Interviewer: Which surface does this nanobody cover?

Designer: A patch of loops and strands on a lipocalin-like domain-containing protein from Aquimarina. All structures and effects on binding here are computed, not measured.

Interviewer: The target sequence is: MRIIALMLVLNIFGVLNAQNQTTKKEVLSIFKETLVKSRNFVPEATNEWFFDNTNNDYSKKDTIILNSARSFKRDYCKIINWSFYSNNKFVLEKTDECNEPPTKLVSKNKDSINIKIKELNNATYLNLYNIKGLFETYRILSLKTNKTSDQDNTFDYTLKLLRIE

The starting binder is: QVQLQESGGGLVQAGGSLRLSCAASGRTDGIYSMGWFRQAPGKEREFVAAVFWSDGSTYNADSVKGRFTISRDNAKNTVSLQMNSLKPEDTAVYYCAALVDLPDTPWMQLYWGQGTQVTVSS

Numbering is sequential along each chain, without an antibody scheme, and mutations are always the binder's. What do L102I and W107E do?

Designer: In CDR3, Leu102 makes a backbone hydrogen bond to target Lys108, while Trp107 lies against target Leu92, Leu105, Val106 and Ser107. The pair is predicted to be very harmful. No reliable binding arrangement emerges, plausibly because glutamate suits that largely hydrophobic patch poorly.

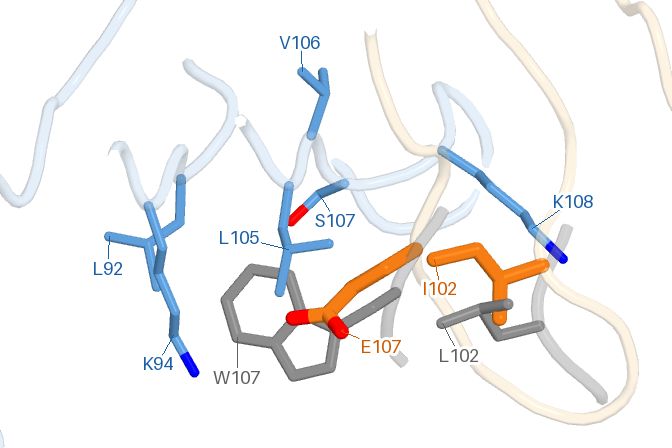
W107E and L102I near target Leu92 and Lys108, with old side chains gray, new ones orange and target residues blue. In every panel, a dashed line is a polar contact in that particular model; a bond that most other predictions lack is treated as absent in the text.

Interviewer: And F52L with Y59H, in CDR2?

Designer: Phe52 grazes target Asn40; Tyr59 contacts target Ser38 and hydrogen-bonds to the target's Lys37 backbone. This variant is predicted to be helpful and becomes the reference, the design that further mutations build on. Leu52 still grazes Asn40, and His59 keeps only the Ser38 contact, so the contacts don't explain the gain.

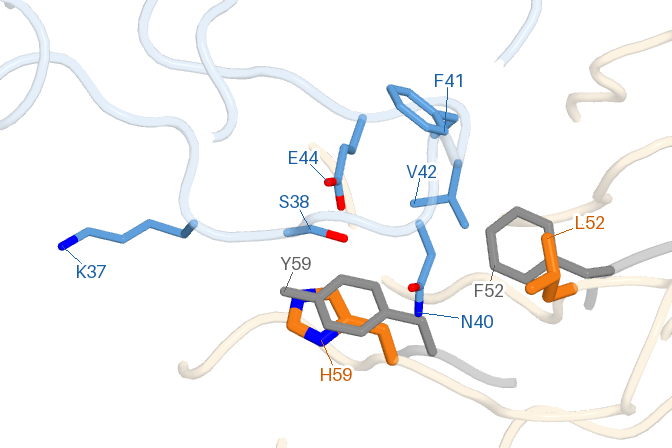
Y59H and F52L near target Lys37, Ser38 and Asn40.

Interviewer: What about Y32E and S33I, in CDR1?

Designer: Tyr32 brushes target Asn40, Phe41 and Asn109, and Ser33 rests on target Val42. The predicted effect is harmful. Glu32 has no stable contact and Ile33 meets target Phe41 instead; either change could be responsible.

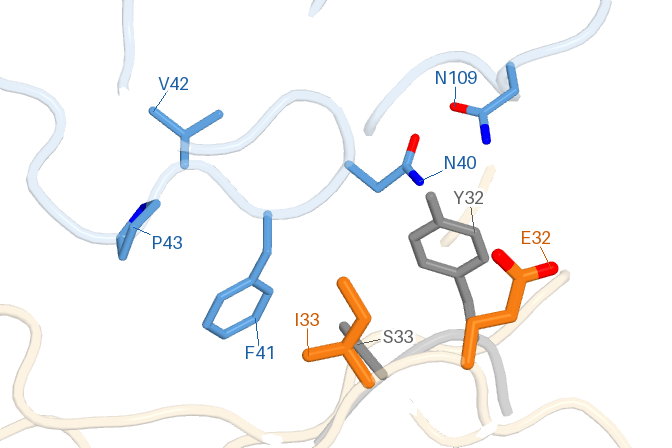
S33I and Y32E near target Phe41, Val42 and Asn109.

Interviewer: G35L, T105R, P106N and W107R together?

Designer: Gly35 has no stable target contact, Thr105 and Pro106 bond through their backbones to target Lys108, and Trp107 covers the hydrophobic patch. The set is predicted to be very harmful, leaving the binder's placement uncertain. Losing tryptophan is one possible cause among four.

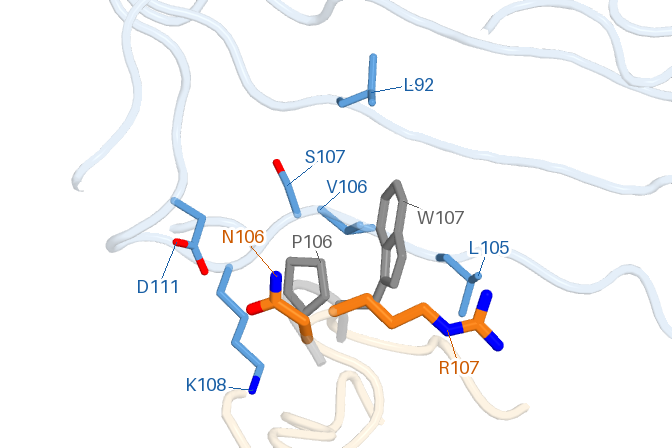
W107R and P106N, laid onto the reference's pose, near target Leu105 and Lys108.

Interviewer: How about L99I, D101Q, P106Y and L110I?

Designer: Within CDR3, Leu99 touches target Val106, Asp101 and Pro106 engage target Lys108, and Leu110 meets target Pro43 and Lys104. Severe harm is predicted. Without a dependable model of the complex, no single cause stands out.

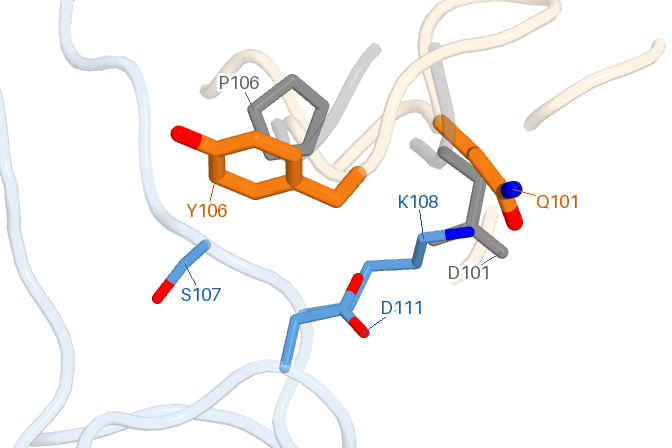
P106Y and D101Q near target Ser107, Lys108 and Asp111.

Interviewer: What happens with L102S and T105L?

Designer: Both original residues make backbone hydrogen bonds to target Lys108. The mutations are predicted to be helpful and join the reference. Both bonds persist, as expected of backbone interactions, though binder Pro106 loses its own. Binder Arg45 and Leu52 gain packing against target Pro102 and Asn40 respectively, so the benefit may be indirect.

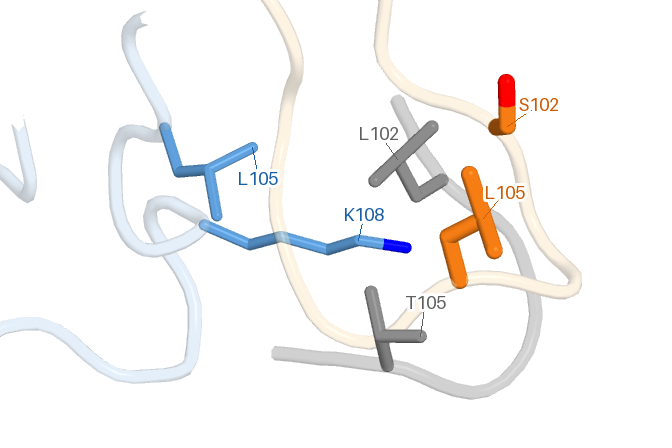
L102S and T105L near target Leu105 and Lys108.

Interviewer: And Y32E with H59Y?

Designer: Tyr32 now packs against and hydrogen-bonds to target Phe41 and Asn109, while His59 touches target Lys37 and Ser38. The pair is predicted to be harmless but no better, so the reference stays. Glu32 makes only faint contacts, and Tyr59 keeps histidine's partners. New packing by binder Phe47 and Ala50 on target Phe41 may compensate.

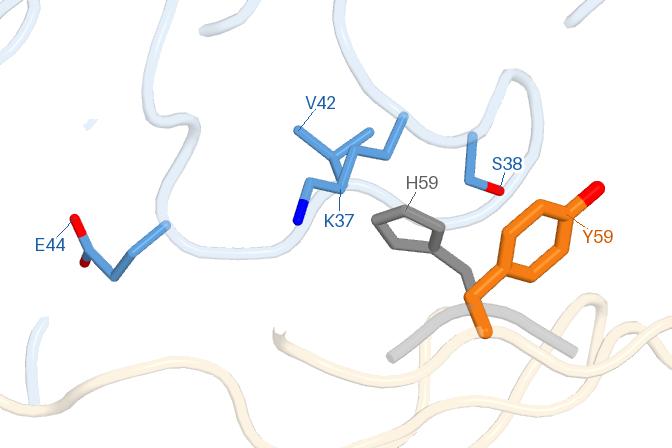
H59Y near target Lys37 and Ser38.

Interviewer: S33M and Q109E?

Designer: Ser33 skims target Val42 and Pro43, and CDR3's Gln109 lies on target Leu105. This is predicted to be very harmful. Met33 reaches Val42 and Glu109 keeps its partner, but binder Ser57 loses its hydrogen bond to target Asn40. Added bulk at 33 or charge beside a leucine could be the cost.

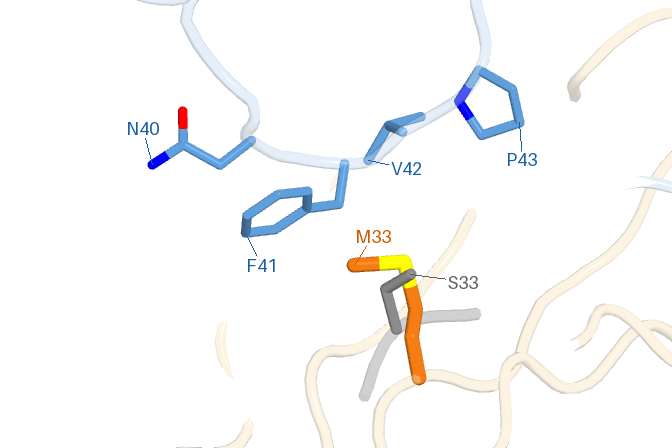
S33M near target Val42 and Pro43.

Interviewer: What of L105G with Q109F?

Designer: Binder Leu105 bonds through its backbone to target Lys108, and Gln109 contacts the target's own Leu105. The prediction is again very harmful. Both interactions survive, yet CDR2 loses contacts with target Asn40 and Lys37. Glycine may loosen the loop, or phenylalanine may fit awkwardly.

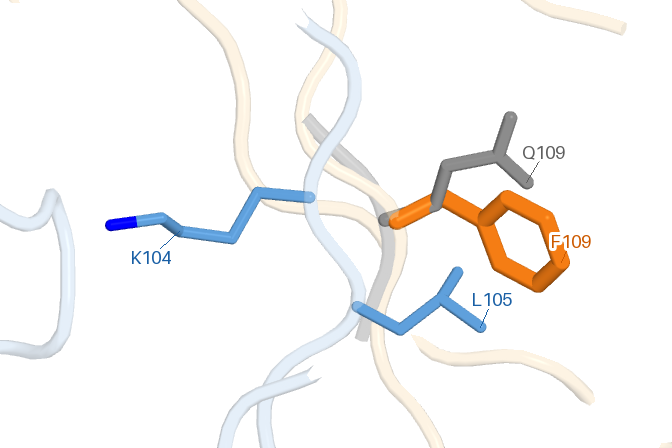
Q109F near target Lys104 and Leu105.

Interviewer: And S57R with D101Y?

Designer: Ser57 in CDR2 hydrogen-bonds to target Asn40, and Asp101 forms a salt bridge with target Lys108. Replacing both is predicted to be very harmful, and no convincing complex results. Tyrosine cannot supply aspartate's negative charge, which may contribute.

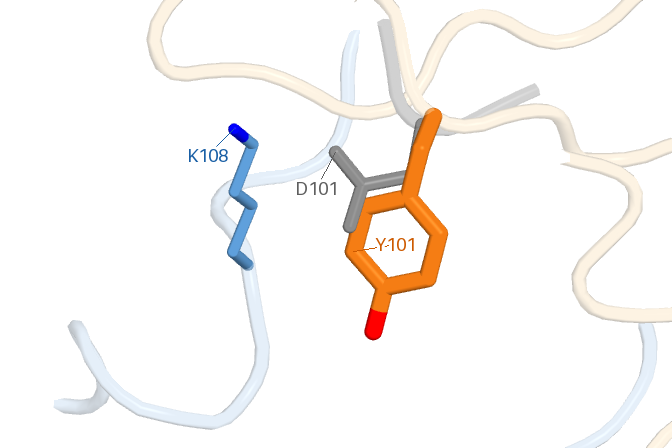
D101Y near target Lys108.

Interviewer: How do Y32R and L110Q fare?

Designer: Tyr32 engages target Phe41 and Asn109; Leu110 packs against target Lys104 and pairs with its backbone. They are predicted to be harmful. The binder shifts, Arg32 finds no stable partner, and Gln110 keeps only the backbone bond. Leucine probably suits lysine's hydrocarbon stem better.

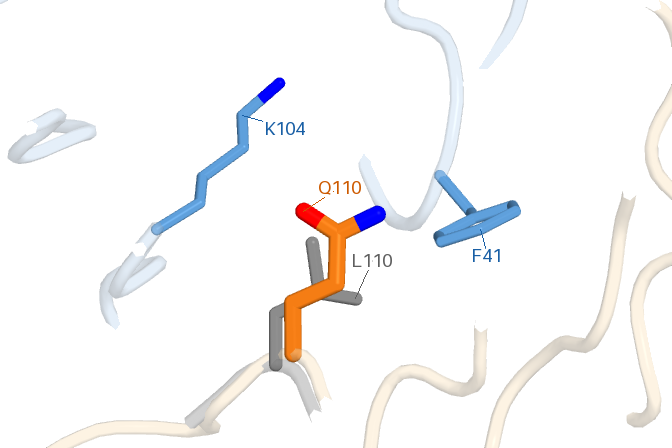
L110Q near target Phe41 and Lys104.

Interviewer: What about H59Y, S102D, W107D and M108A?

Designer: His59 touches target Lys37 and Ser38, Ser102 bonds to target Lys108, Trp107 covers its patch plus target Lys94, and Met108 lies against target Val106 and Lys108. The combination is predicted to be very harmful. The binder moves and Tyr59 disengages. Backbone bonds at 102 and 108 remain, but Asp107 and Ala108 lose packing, suggesting those bonds alone are insufficient.

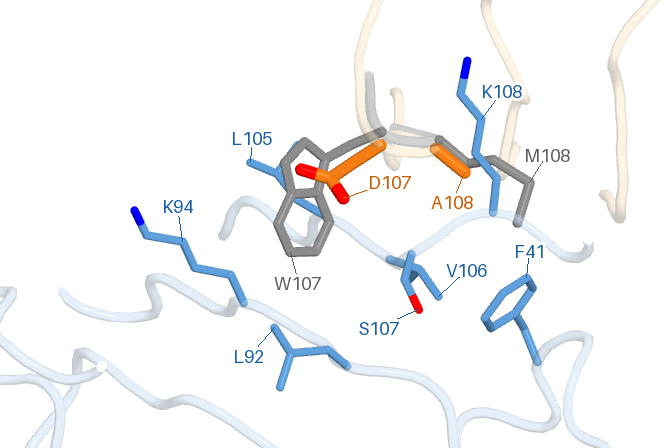
W107D and M108A near target Leu92, Val106 and Lys108.

Interviewer: And W107D with D101S?

Designer: Trp107 spans that same patch, and Asp101 pairs with target Lys108. Here too the predicted harm is large. Ser101 loses the salt bridge, and Asp107 reaches only target Leu105 and Val106. Both losses probably matter, though they can't be separated.

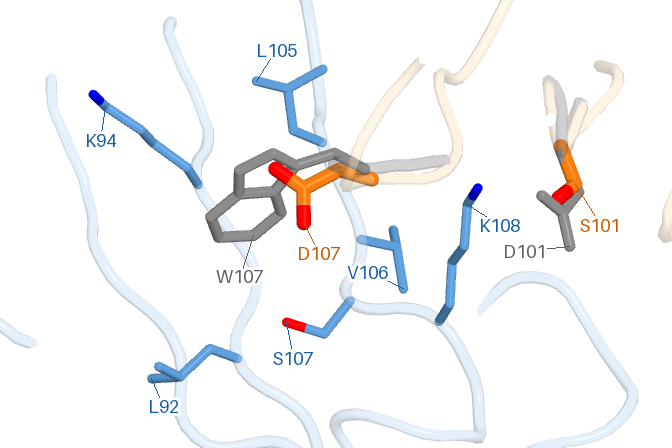
W107D and D101S near target Leu105, Val106 and Lys108.

Interviewer: S33L with L52W?

Designer: Ser33 lightly touches target Val42 and Pro43, and Leu52 rests on target Asn40. The variant is predicted to be harmful. Trp52 gains a hydrogen bond to Asn40 while binder Ser57 loses one, and Leu33 hardly reaches the target. Position 33 may have little room for bulk.

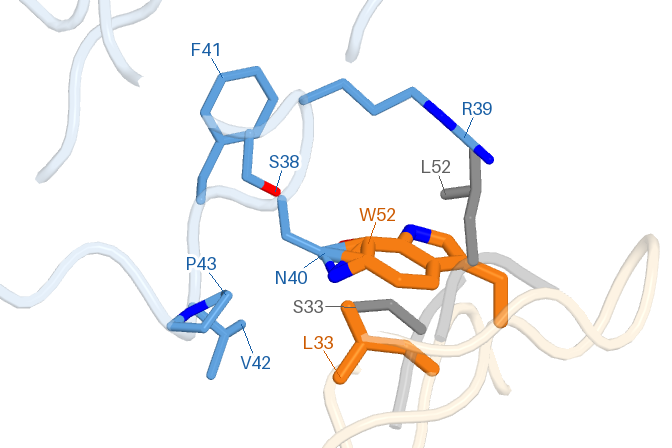
L52W and S33L near target Asn40 and Val42.

Interviewer: What do Y32E, A97V, S102Y and P103R do?

Designer: Tyr32 bonds to target Phe41 and Asn109. In CDR3, Ala97 has no stable contact, Ser102 bonds to target Lys108, and Pro103 grazes it. Together the mutations are predicted to be helpful, giving a new reference. Glu32 makes only faint contacts, while Tyr102 and Arg103 behave like their predecessors. However, Val97 now meets target Val42, binder Ser33 and Ala50 contact target Phe41, and Ser33 bonds to the target's Asn40 backbone. A closer fit around that loop may explain the gain.

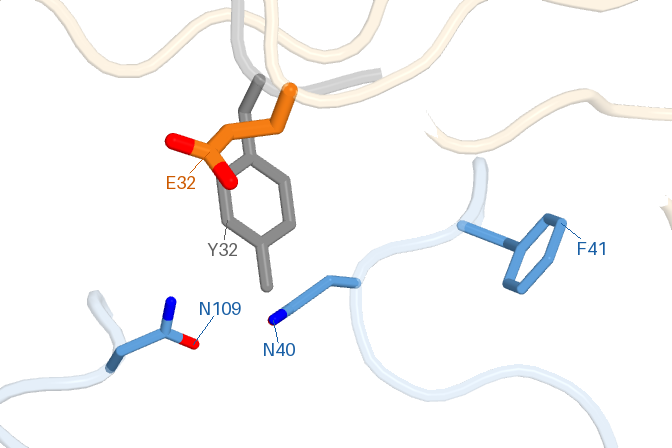
Y32E near target Asn40, Phe41 and Asn109.

Interviewer: And A50I with L99E?

Designer: Ala50 in CDR2 touches target Phe41, and Leu99 contacts target Asn40 and Val106. This pair is predicted to be very harmful. Both new residues contact Phe41, but the binder shifts, and its Ser33 and Gln39 lose hydrogen bonds. Crowding or a partly buried charge could displace it.

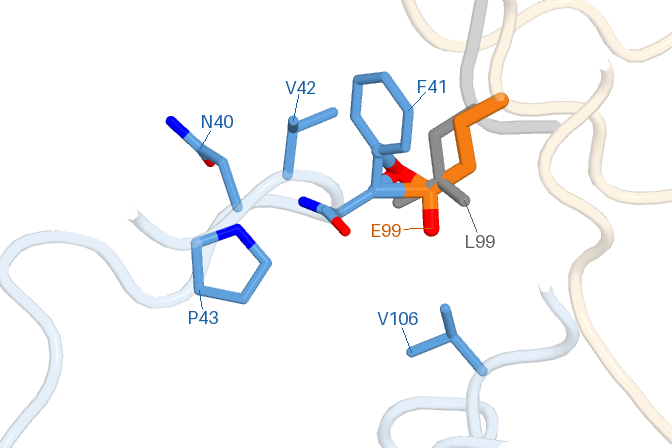
L99E near target Asn40, Phe41 and Val106.

Interviewer: Which design comes out best overall?

Designer: The one carrying Y32E, F52L, Y59H, A97V, L102Y, P103R and T105L relative to the start. It is predicted to be far better, with a confidently modelled interface: QVQLQESGGGLVQAGGSLRLSCAASGRTDGIESMGWFRQAPGKEREFVAAVLWSDGSTHNADSVKGRFTISRDNAKNTVSLQMNSLKPEDTAVYYCVALVDYRDLPWMQLYWGQGTQVTVSS

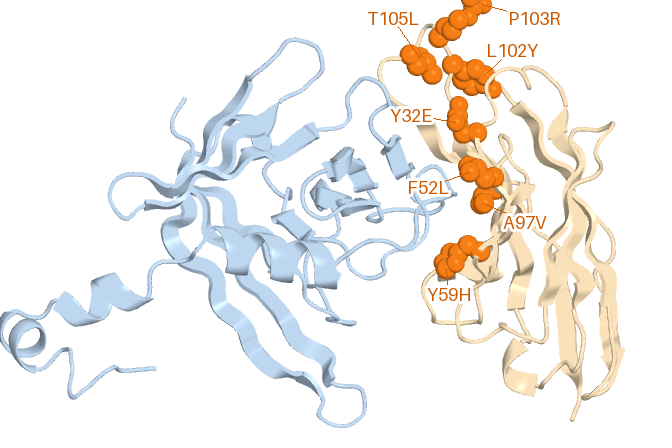
The whole final complex, with the target pale blue, the binder pale orange and side chains that differ from the start as orange spheres.

Interviewer: So what does this target want from a binder?

Designer: The predictions favor a CDR3 whose backbone bonds to target Lys104, Val106 and Lys108. On the binder, they favor a large aromatic at 107 for the patch around target Leu92, an acid at 101 for target Lys108, and hydrophobic side chains at 97, 99, 108 and 110. Positions 32 and 102 accept quite different residues.

Around target Phe41, the favored binder has small residues at 33 and 50, supported by Leu52 and His59. Its framework contributes too, with Arg45 pairing with target Glu100 and Trp112 covering target Pro101 and Pro102.

Every variant combines mutations, so individual preferences remain inferences. Still, the predictions argue against enlarging binder Ser33, removing the acid at 101, or putting charge at 99 or 107.